# A nanobody against an acyl carrier protein

The surface this nanobody covers is a largely helical face of an acyl carrier protein from an uncultured Acetatifactor species. It combines exposed hydrophobic side chains with polar and acidic ones. All structures and binding effects described here are computed by a model, not measured.

Target sequence: MKADDVCSKVIEILDAYMEGVEWDSIGHDAGLAEQGMDSMTFIQVVVDIEAQFDIEIPDEYLLAEKMGTIGRIVDVVCGLLDGSI

Starting nanobody: QVQLQESGGGLVQAGGSLRLSCAASGTILSLNPSGWYRQAPGKEREFVAAILSSGRTVYADSVKGRFTISRDNAKNTVYLQMNSLKPEDTAVYYCAVDVPRPGYRAPTRYWGQGTQVTVSS

Predicted complex (target, then binder):
Amino acid sequence: MKADDVCSKVIEILDAYMEGVEWDSIGHDAGLAEQGMDSMTFIQVVVDIEAQFDIEIPDEYLLAEKMGTIGRIVDVVCGLLDGSI
Amino acid sequence: QVQLQESGGGLVQAGGSLRLSCAASGTILSLNPSGWYRQAPGKEREFVAAILSSGRTVYADSVKGRFTISRDNAKNTVYLQMNSLKPEDTAVYYCAVDVPRPGYRAPTRYWGQGTQVTVSS
Repeated sequence: MKADDVCSKVIEILDAYMEGVEWDSIGHDAGLAEQGMDSMTFIQVVVDIEAQFDIEIPDEYLLAEKMGTIGRIVDVVCGLLDGSI
Repeated sequence: QVQLQESGGGLVQAGGSLRLSCAASGTILSLNPSGWYRQAPGKEREFVAAILSSGRTVYADSVKGRFTISRDNAKNTVYLQMNSLKPEDTAVYYCAVDVPRPGYRAPTRYWGQGTQVTVSS
């Protein structure tokens, strides 16, 4: 699956949990916590990502500081899908 | 109406243990993610641990290996077993649950009133 397709699906999931974010205007290195994401909300986002992509994200990534930007989330998902992580 | 009632806080010496309880009414904890946060004086409230509807658990790095979150579905209660307590664990501990809102994307988070944990050196 291409990184652009992964990114689009990740943003759809994030949008379900985070009201008022202009996804087109924030950078993929921008902190999601600064946009209002809380750790328990982030865990729910991860569960939805696992279901969407049929993957299991290792527990060490389940804290926002390890996947706290769109770019980091996409990198982790792509790495799991292609087996590099 | 969703209500969360924490108990089990208190004063304990470093190295000691406490077990916090959070009894819920107005929601079924096994259907919703729930967990614990804490806030020390002058600091922001920080995540401690969560348990998902699946039973999967997540911990802040600062408490891994010392704290255990669990849920008793029959009692609709979530617990935080805190072992090897340190003075830096001193805080008000808050139970939280995220309950879906019909017709909205984001859930409503409900909080308990908090229970004080004080760890003396």

Numbering runs sequentially along each chain, without an antibody scheme. Each mutant is made from, and compared with, the working design, meaning the best so far.

## 1. Ala50Leu/Arg109Gly

Per the model, Ala50Leu/Arg109Gly probably impairs recognition severely. In the starting design, Ala50 of CDR2 and Arg109 of CDR3 both lie against target Met40, and the arginine forms a salt bridge with target Asp38. The mutant has no reliable docked arrangement. Crowding by leucine, loss of the charge pair, or both could be responsible. The starting design stays.

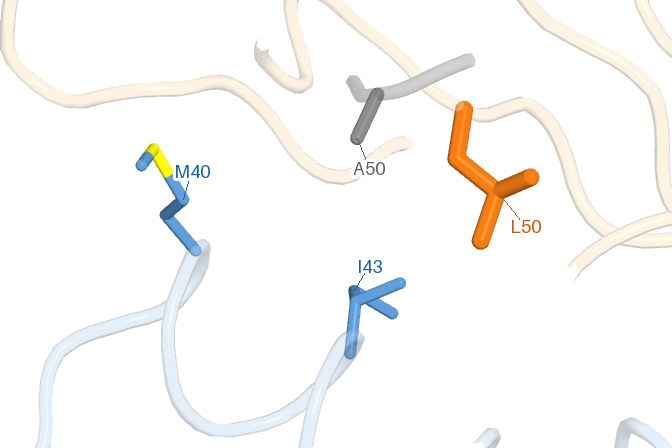
Ala50Leu beside target Met40 and Ile43, with the old side chain gray, the new one orange and target residues blue. Only one of the repeated predictions is pictured each time, with dashes for its possible hydrogen bonds; the text counts only contacts that most of the models share.

## 2. Asn32Val/Ser34Thr/Tyr104Leu

Following Asn32Val/Ser34Thr/Tyr104Leu, predicted binding is enhanced. Binder positions 32 (CDR1) and 104 (CDR3) make no lasting contact before or after, and Thr34 only grazes target Met40, as serine does. Elsewhere, Ala50 loses its packing against target Met40, and Ala106 against target Glu19. The contacts do not explain the gain. All three edits enter the working design.

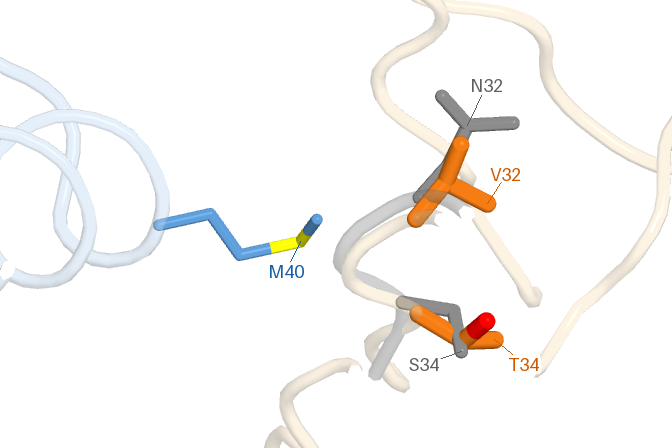
Ser34Thr and Asn32Val, shown with target Met40.

## 3. Leu52Val/Val58Ala/Ala96Asn

With Leu52Val/Val58Ala/Ala96Asn, the modelled association seems to deteriorate. Both shortened CDR2 side chains still meet target Ile43, but Ala58 no longer reaches target Leu62. In CDR3, Asn96 presses a polar amide against target Met40, which alanine only brushes. Thinner hydrophobic cover may be the cost, and the edits are dropped.

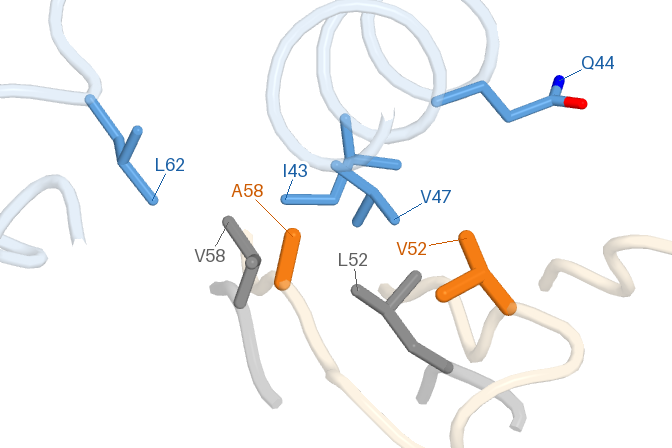
Leu52Val and Val58Ala with target Ile43, Gln44, Val47 and Leu62.

## 4. Leu52Met/Ala96Ile

The model suggests that Leu52Met/Ala96Ile weakens recognition. Met52 keeps target Ile43 and extends to Val47, while Ile96 settles against target Met40. However, framework Tyr37 loses its hydrogen bond to target Asp38, and Asp98 and Pro107 lose packing on target Met40 and Tyr17, respectively. The new contacts may come at their neighbours' expense. Neither edit is kept.

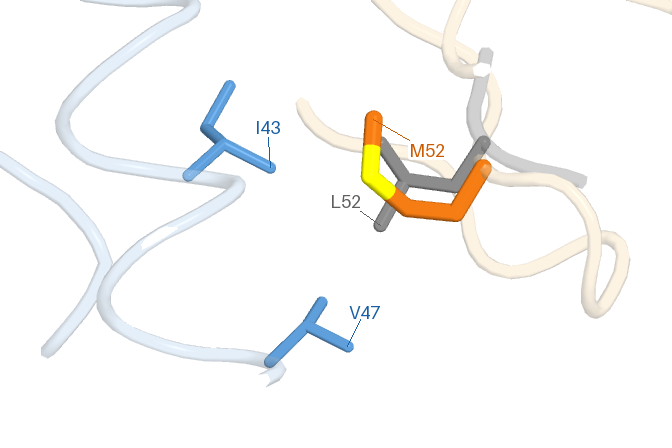
Leu52Met with target Ile43 and Val47.

## 5. Leu31Arg/Asp98Asn

After Leu31Arg/Asp98Asn, computed binding improves. Asp98 in CDR3 lies against target Met40 and hydrogen-bonds to Gln44; asparagine keeps that bond and shifts its packing to Gln44. Position 31 in CDR1 makes no stable contact in either form. Both edits make the binder more positive, which plausibly suits this acidic target, though their shares cannot be separated. Both are carried forward.

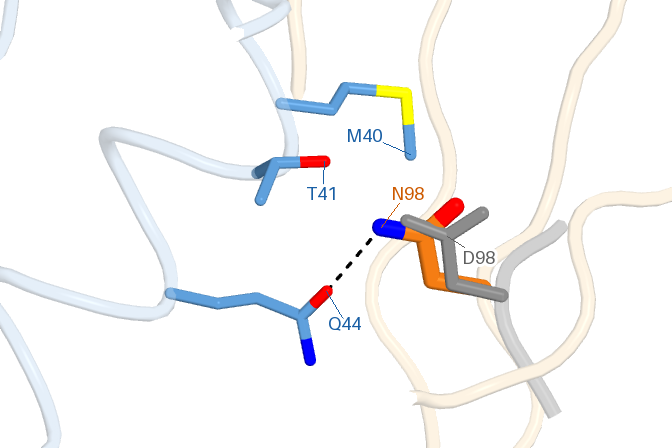
Asp98Asn with target Met40, Thr41 and Gln44.

## 6. Pro33Leu

With Pro33Leu, the predicted association appears stronger. Proline at this CDR1 position rests on target Gln44, whereas leucine covers the nonpolar pair Met40 and Ile43. Binder Ala96 now packs against Met40, Asn98 hydrogen-bonds to its backbone, and Pro107 meets target Gln44. Arg105 gives up its salt bridge and hydrogen bond with target Asp15. Better burial of the hydrophobic pair seems to outweigh that loss, and Leu33 joins the working design.

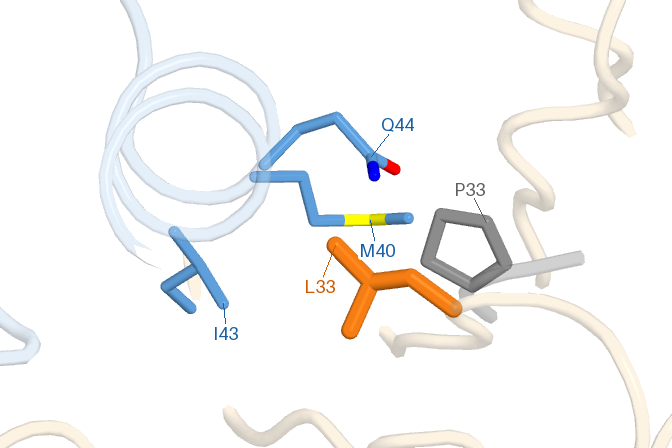
Pro33Leu with target Met40, Ile43 and Gln44.

## 7. Leu33Pro/Val58Ile/Pro107Ser

According to the model, Leu33Pro/Val58Ile/Pro107Ser greatly impairs recognition. The restored proline leaves target Met40 and Ile43 for Gln44. Ile58 holds target Ile43 and Leu62 but misses Leu63, which valine reaches in the working design. Ser107 in CDR3 only skims target Tyr17 and Gln44, where proline sits snugly. Reversing the leucine edit probably contributes, but packing loosens at all three sites. The mutant is set aside.

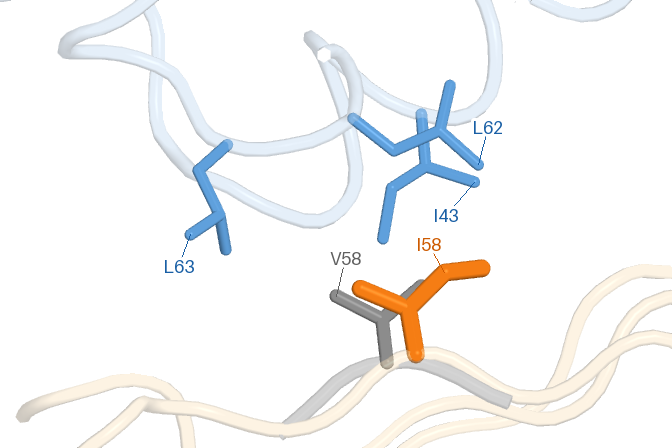
Val58Ile with target Ile43, Leu62 and Leu63.

## 8. Gly35Asn

Following Gly35Asn, predicted binding falls sharply. Gly35, at the end of CDR1, lies just within reach of target Met40, and with asparagine there the model finds no dependable complex. The absence of a side chain may be what leaves room for the methionine, although glycine could also matter to the nanobody's own conformation. Glycine stays.

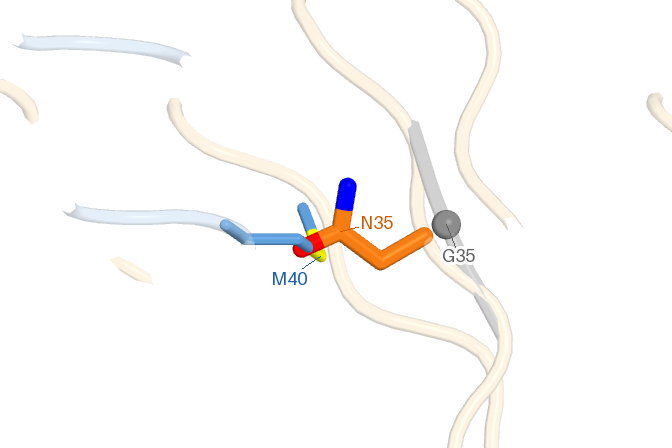
Gly35Asn laid onto the working design's pose, with target Met40.

## 9. Ala50Met/Val58Met/Val97Tyr

With Ala50Met/Val58Met/Val97Tyr, the modelled association seems to deteriorate markedly. Ala50 now only brushes target Ile43, while Met50 spreads across Ser39, Met40 and Ile43. Met58 keeps target Ile43 and Leu62 but loses Leu63, and position 97 in CDR3 stays marginal to target Met40. Framework Phe47 loses its hold on target Met40, Ile43 and Leu63, suggesting that the added bulk displaces a useful aromatic ring. No edit is retained.

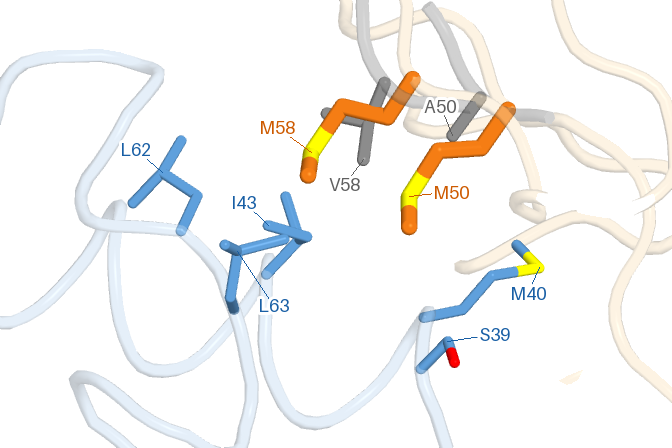
Val58Met and Ala50Met with target Ser39, Met40, Ile43, Leu62 and Leu63.

## 10. Gly35Trp/Arg109Met

Per the model, Gly35Trp/Arg109Met probably disrupts recognition severely. No credible pose emerges. Tryptophan adds a large ring near target Met40, where asparagine already fares badly. Methionine at 109 cannot replace the arginine's salt bridge to target Asp38 and is a poor substitute in its hydrogen bond to Thr41. Either edit might suffice, and both are discarded.

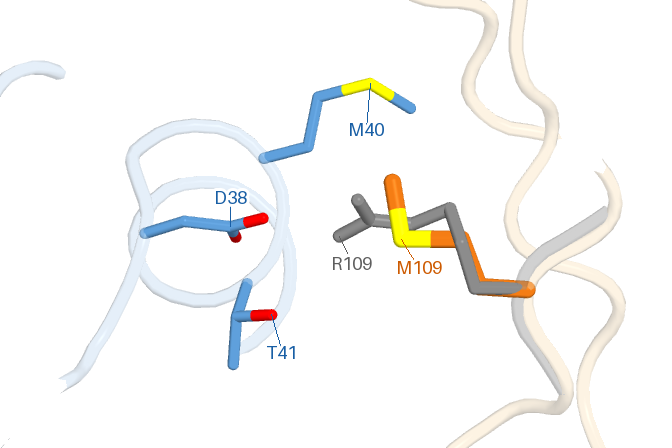
Arg109Met laid onto the working design's pose, with target Asp38, Met40 and Thr41.

## 11. Tyr59Ser

After Tyr59Ser, computed binding is essentially unaltered. Tyrosine and serine at this CDR2 position both make only glancing contact with target Leu63, so the ring appears to add little to the interface. The working design keeps Tyr59.

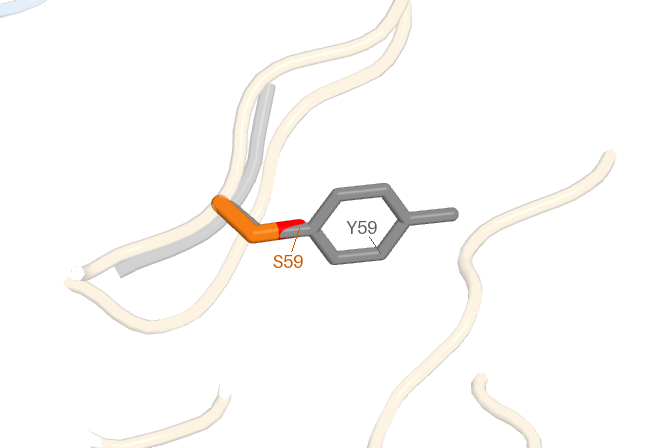
Tyr59Ser, with no target residue close enough to be drawn.

## 12. Gly35Ser/Ala50Asn/Arg105Ile

With Gly35Ser/Ala50Asn/Arg105Ile, the predicted association seems far poorer. The model cannot place this mutant with confidence. Ser35 and Asn50 add polar bulk where the small originals graze target Met40 and Ile43, and Ile105 replaces a CDR3 arginine resting on target Ala16. The result fits a shortage of room at 35 and 50 without isolating either. The edits are dropped.

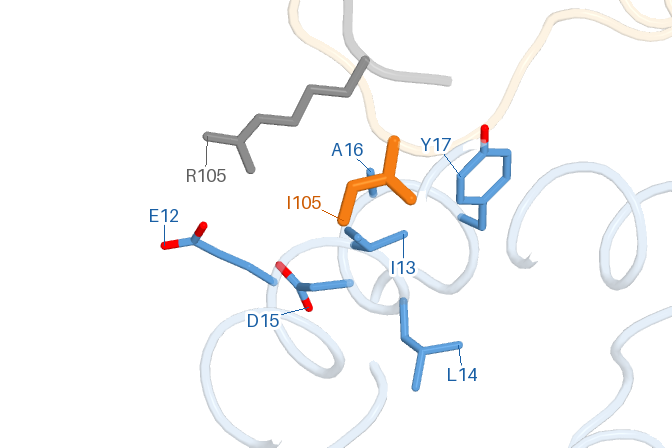
Arg105Ile laid onto the working design's pose, with target residues Glu12 through Tyr17.

## 13. Leu52Thr/Asn98Leu/Ala106Glu

The model indicates that Leu52Thr/Asn98Leu/Ala106Glu probably impairs recognition. Thr52 loosens the grip on target Ile43. Leu98 touches target Met40 but cannot make asparagine's hydrogen bonds to the Met40 backbone and Gln44. Glu106 in CDR3 trades packing on target Tyr17 for a main-chain hydrogen bond with Ala16, and brings its negative charge near target Glu19. Each is a plausible cost, and none is carried forward.

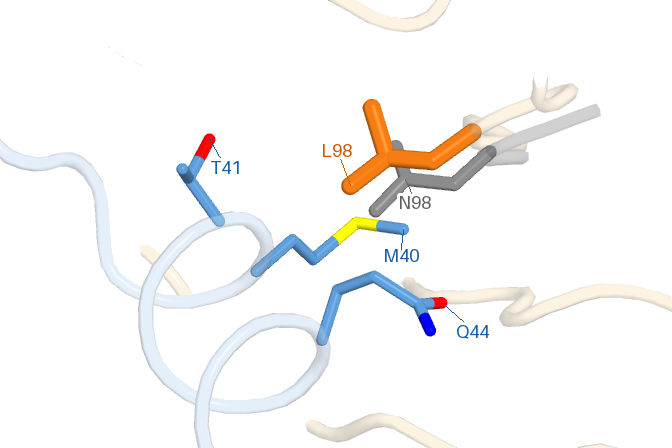
Asn98Leu with target Met40, Thr41 and Gln44.

## 14. Arg56Tyr/Tyr59Arg

Following Arg56Tyr/Tyr59Arg, predicted binding is reduced. Arg56 in CDR2 forms salt bridges with target Glu50 and Asp59 and hydrogen-bonds to the backbone of Ile57; tyrosine merely leans on Asp59. The binder's new Arg59 finds no stable partner, and Phe47 and Val58 both lose target Leu63. Since position 59 tolerates serine, losing Arg56 is the likelier cause, though it is not tested alone. The working design stands.

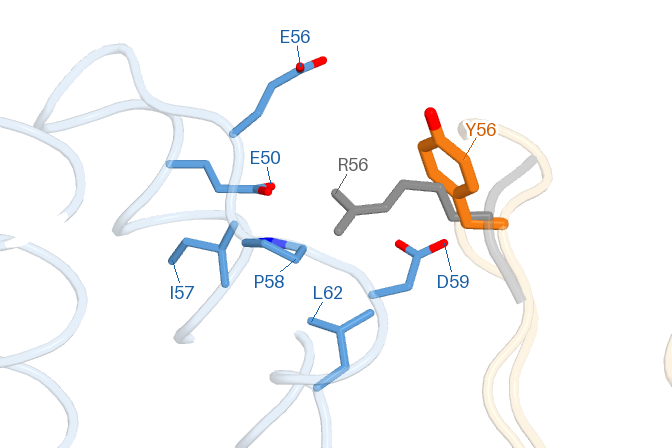
Arg56Tyr with target Glu50, Ile57, Asp59 and Leu62.

## 15. Leu33Ser/Val97Tyr/Asn98Met

With Leu33Ser/Val97Tyr/Asn98Met, the computed association seems to decline steeply. No reliable complex is found. Serine lacks leucine's nonpolar reach over target Met40 and Ile43, and methionine lacks the amide that bonds to the target's Met40 backbone and Gln44. Tyr97 adds bulk at a site of slight contact. Blame cannot be apportioned, and the mutant is set aside.

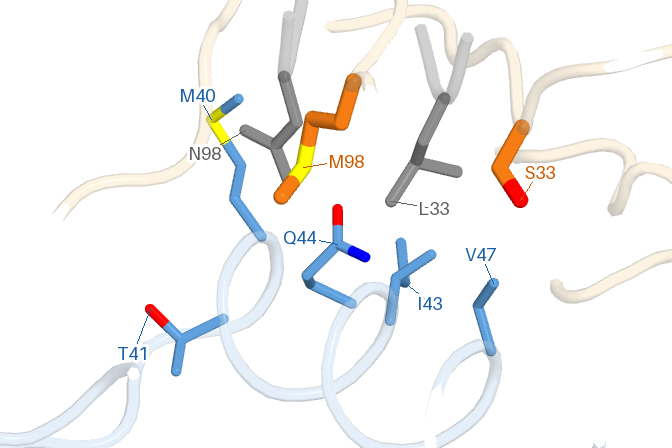
Asn98Met and Leu33Ser with target Met40, Thr41, Ile43, Gln44 and Val47.

## 16. Leu33Tyr

Per the model, Leu33Tyr probably impairs recognition greatly. Tyrosine keeps target Ile43 but exchanges Met40 for Gln44. Binder Ala96 also loses Met40, Asn98 packs against it instead of bonding to its backbone, and Ala106 leaves target Tyr17. The flat, bulky ring apparently cannot fit as the branched leucine does. Leu33 stays.

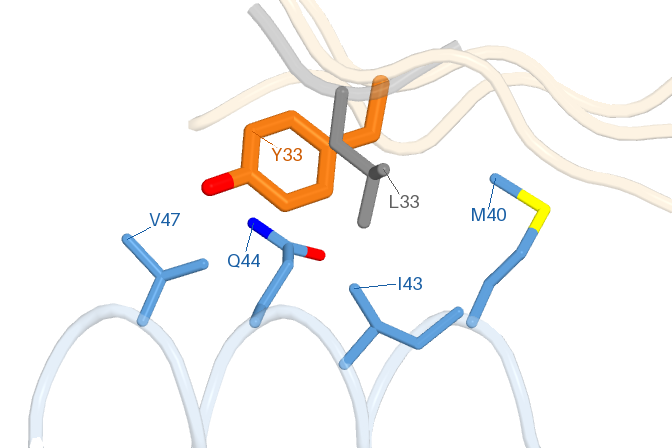
Leu33Tyr with target Met40, Ile43, Gln44 and Val47.

## 17. Leu33Thr/Arg109Ala

Following Leu33Thr/Arg109Ala, predicted binding is much reduced. The shorter threonine reaches target Met40 but not Ile43. Ala109 makes none of the arginine's contacts with target Asp38, Met40 and Thr41, and Asn98 loses its hydrogen bonds to the target's Met40 backbone and Gln44. Hydrophobic cover and polar anchoring seem to weaken together. Neither edit is kept.

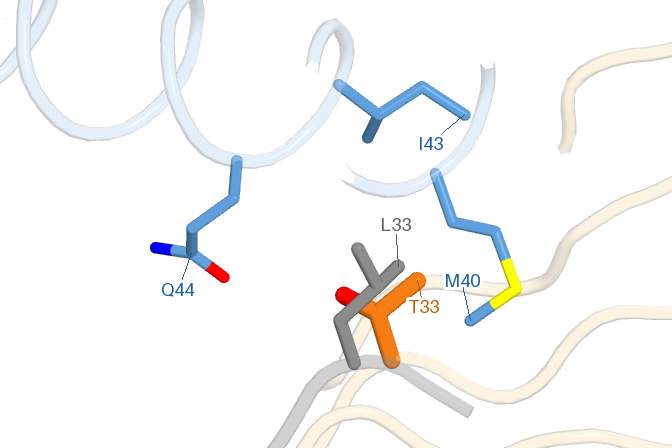
Leu33Thr with target Met40, Ile43 and Gln44.

## The resulting design

The best design overall is mutant 6, which carries Leu31Arg/Asn32Val/Pro33Leu/Ser34Thr/Asp98Asn/Tyr104Leu. It is predicted to bind far better than the starting nanobody, and its interface is modelled with confidence.

Final nanobody: QVQLQESGGGLVQAGGSLRLSCAASGTILSRVLTGWYRQAPGKEREFVAAILSSGRTVYADSVKGRFTISRDNAKNTVYLQMNSLKPEDTAVYYCAVNVPRPGLRAPTRYWGQGTQVTVSS

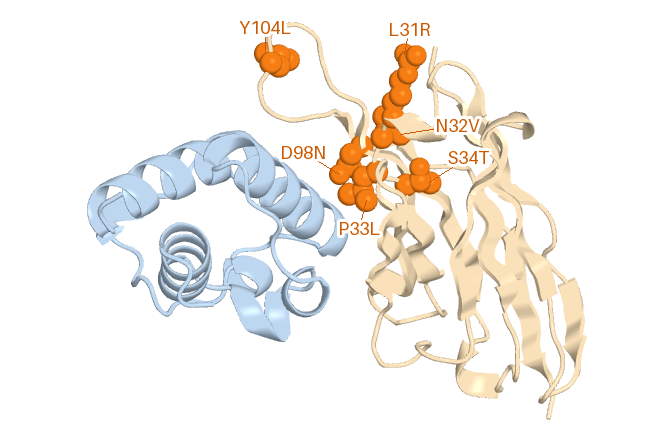
The whole final complex, with the target pale blue, the binder pale orange and side chains that differ from the start as orange spheres.

## What this target wants from a binder

The predictions favor close nonpolar packing around target Met40 and Ile43, extending to Leu62 and Leu63. Leucine at binder position 33 has the most direct support, being the only residue tried there that covers both Met40 and Ile43. Phe47, Leu52, Val58 and Ala96 complete this surface, while Ala106 and Pro107 rest on target Tyr17.

Around that core, the model favors matched polar partners: Arg109 for target Asp38 and Thr41, Arg56 for target Glu50 and Asp59, Tyr37 for target Asp38, and the neutral amide of Asn98 for the target's Met40 backbone and Gln44.

The changes to avoid, on these predictions, are a side chain at Gly35, an aromatic ring at 33, extra bulk at Ala50, removal of either anchoring arginine, and negative charge near the target's acidic residues. Only the first two rest on single edits; the others are inferred from combined mutants. Added contact is not enough in itself, since larger side chains that reach more of the target can cost their neighbours a good fit.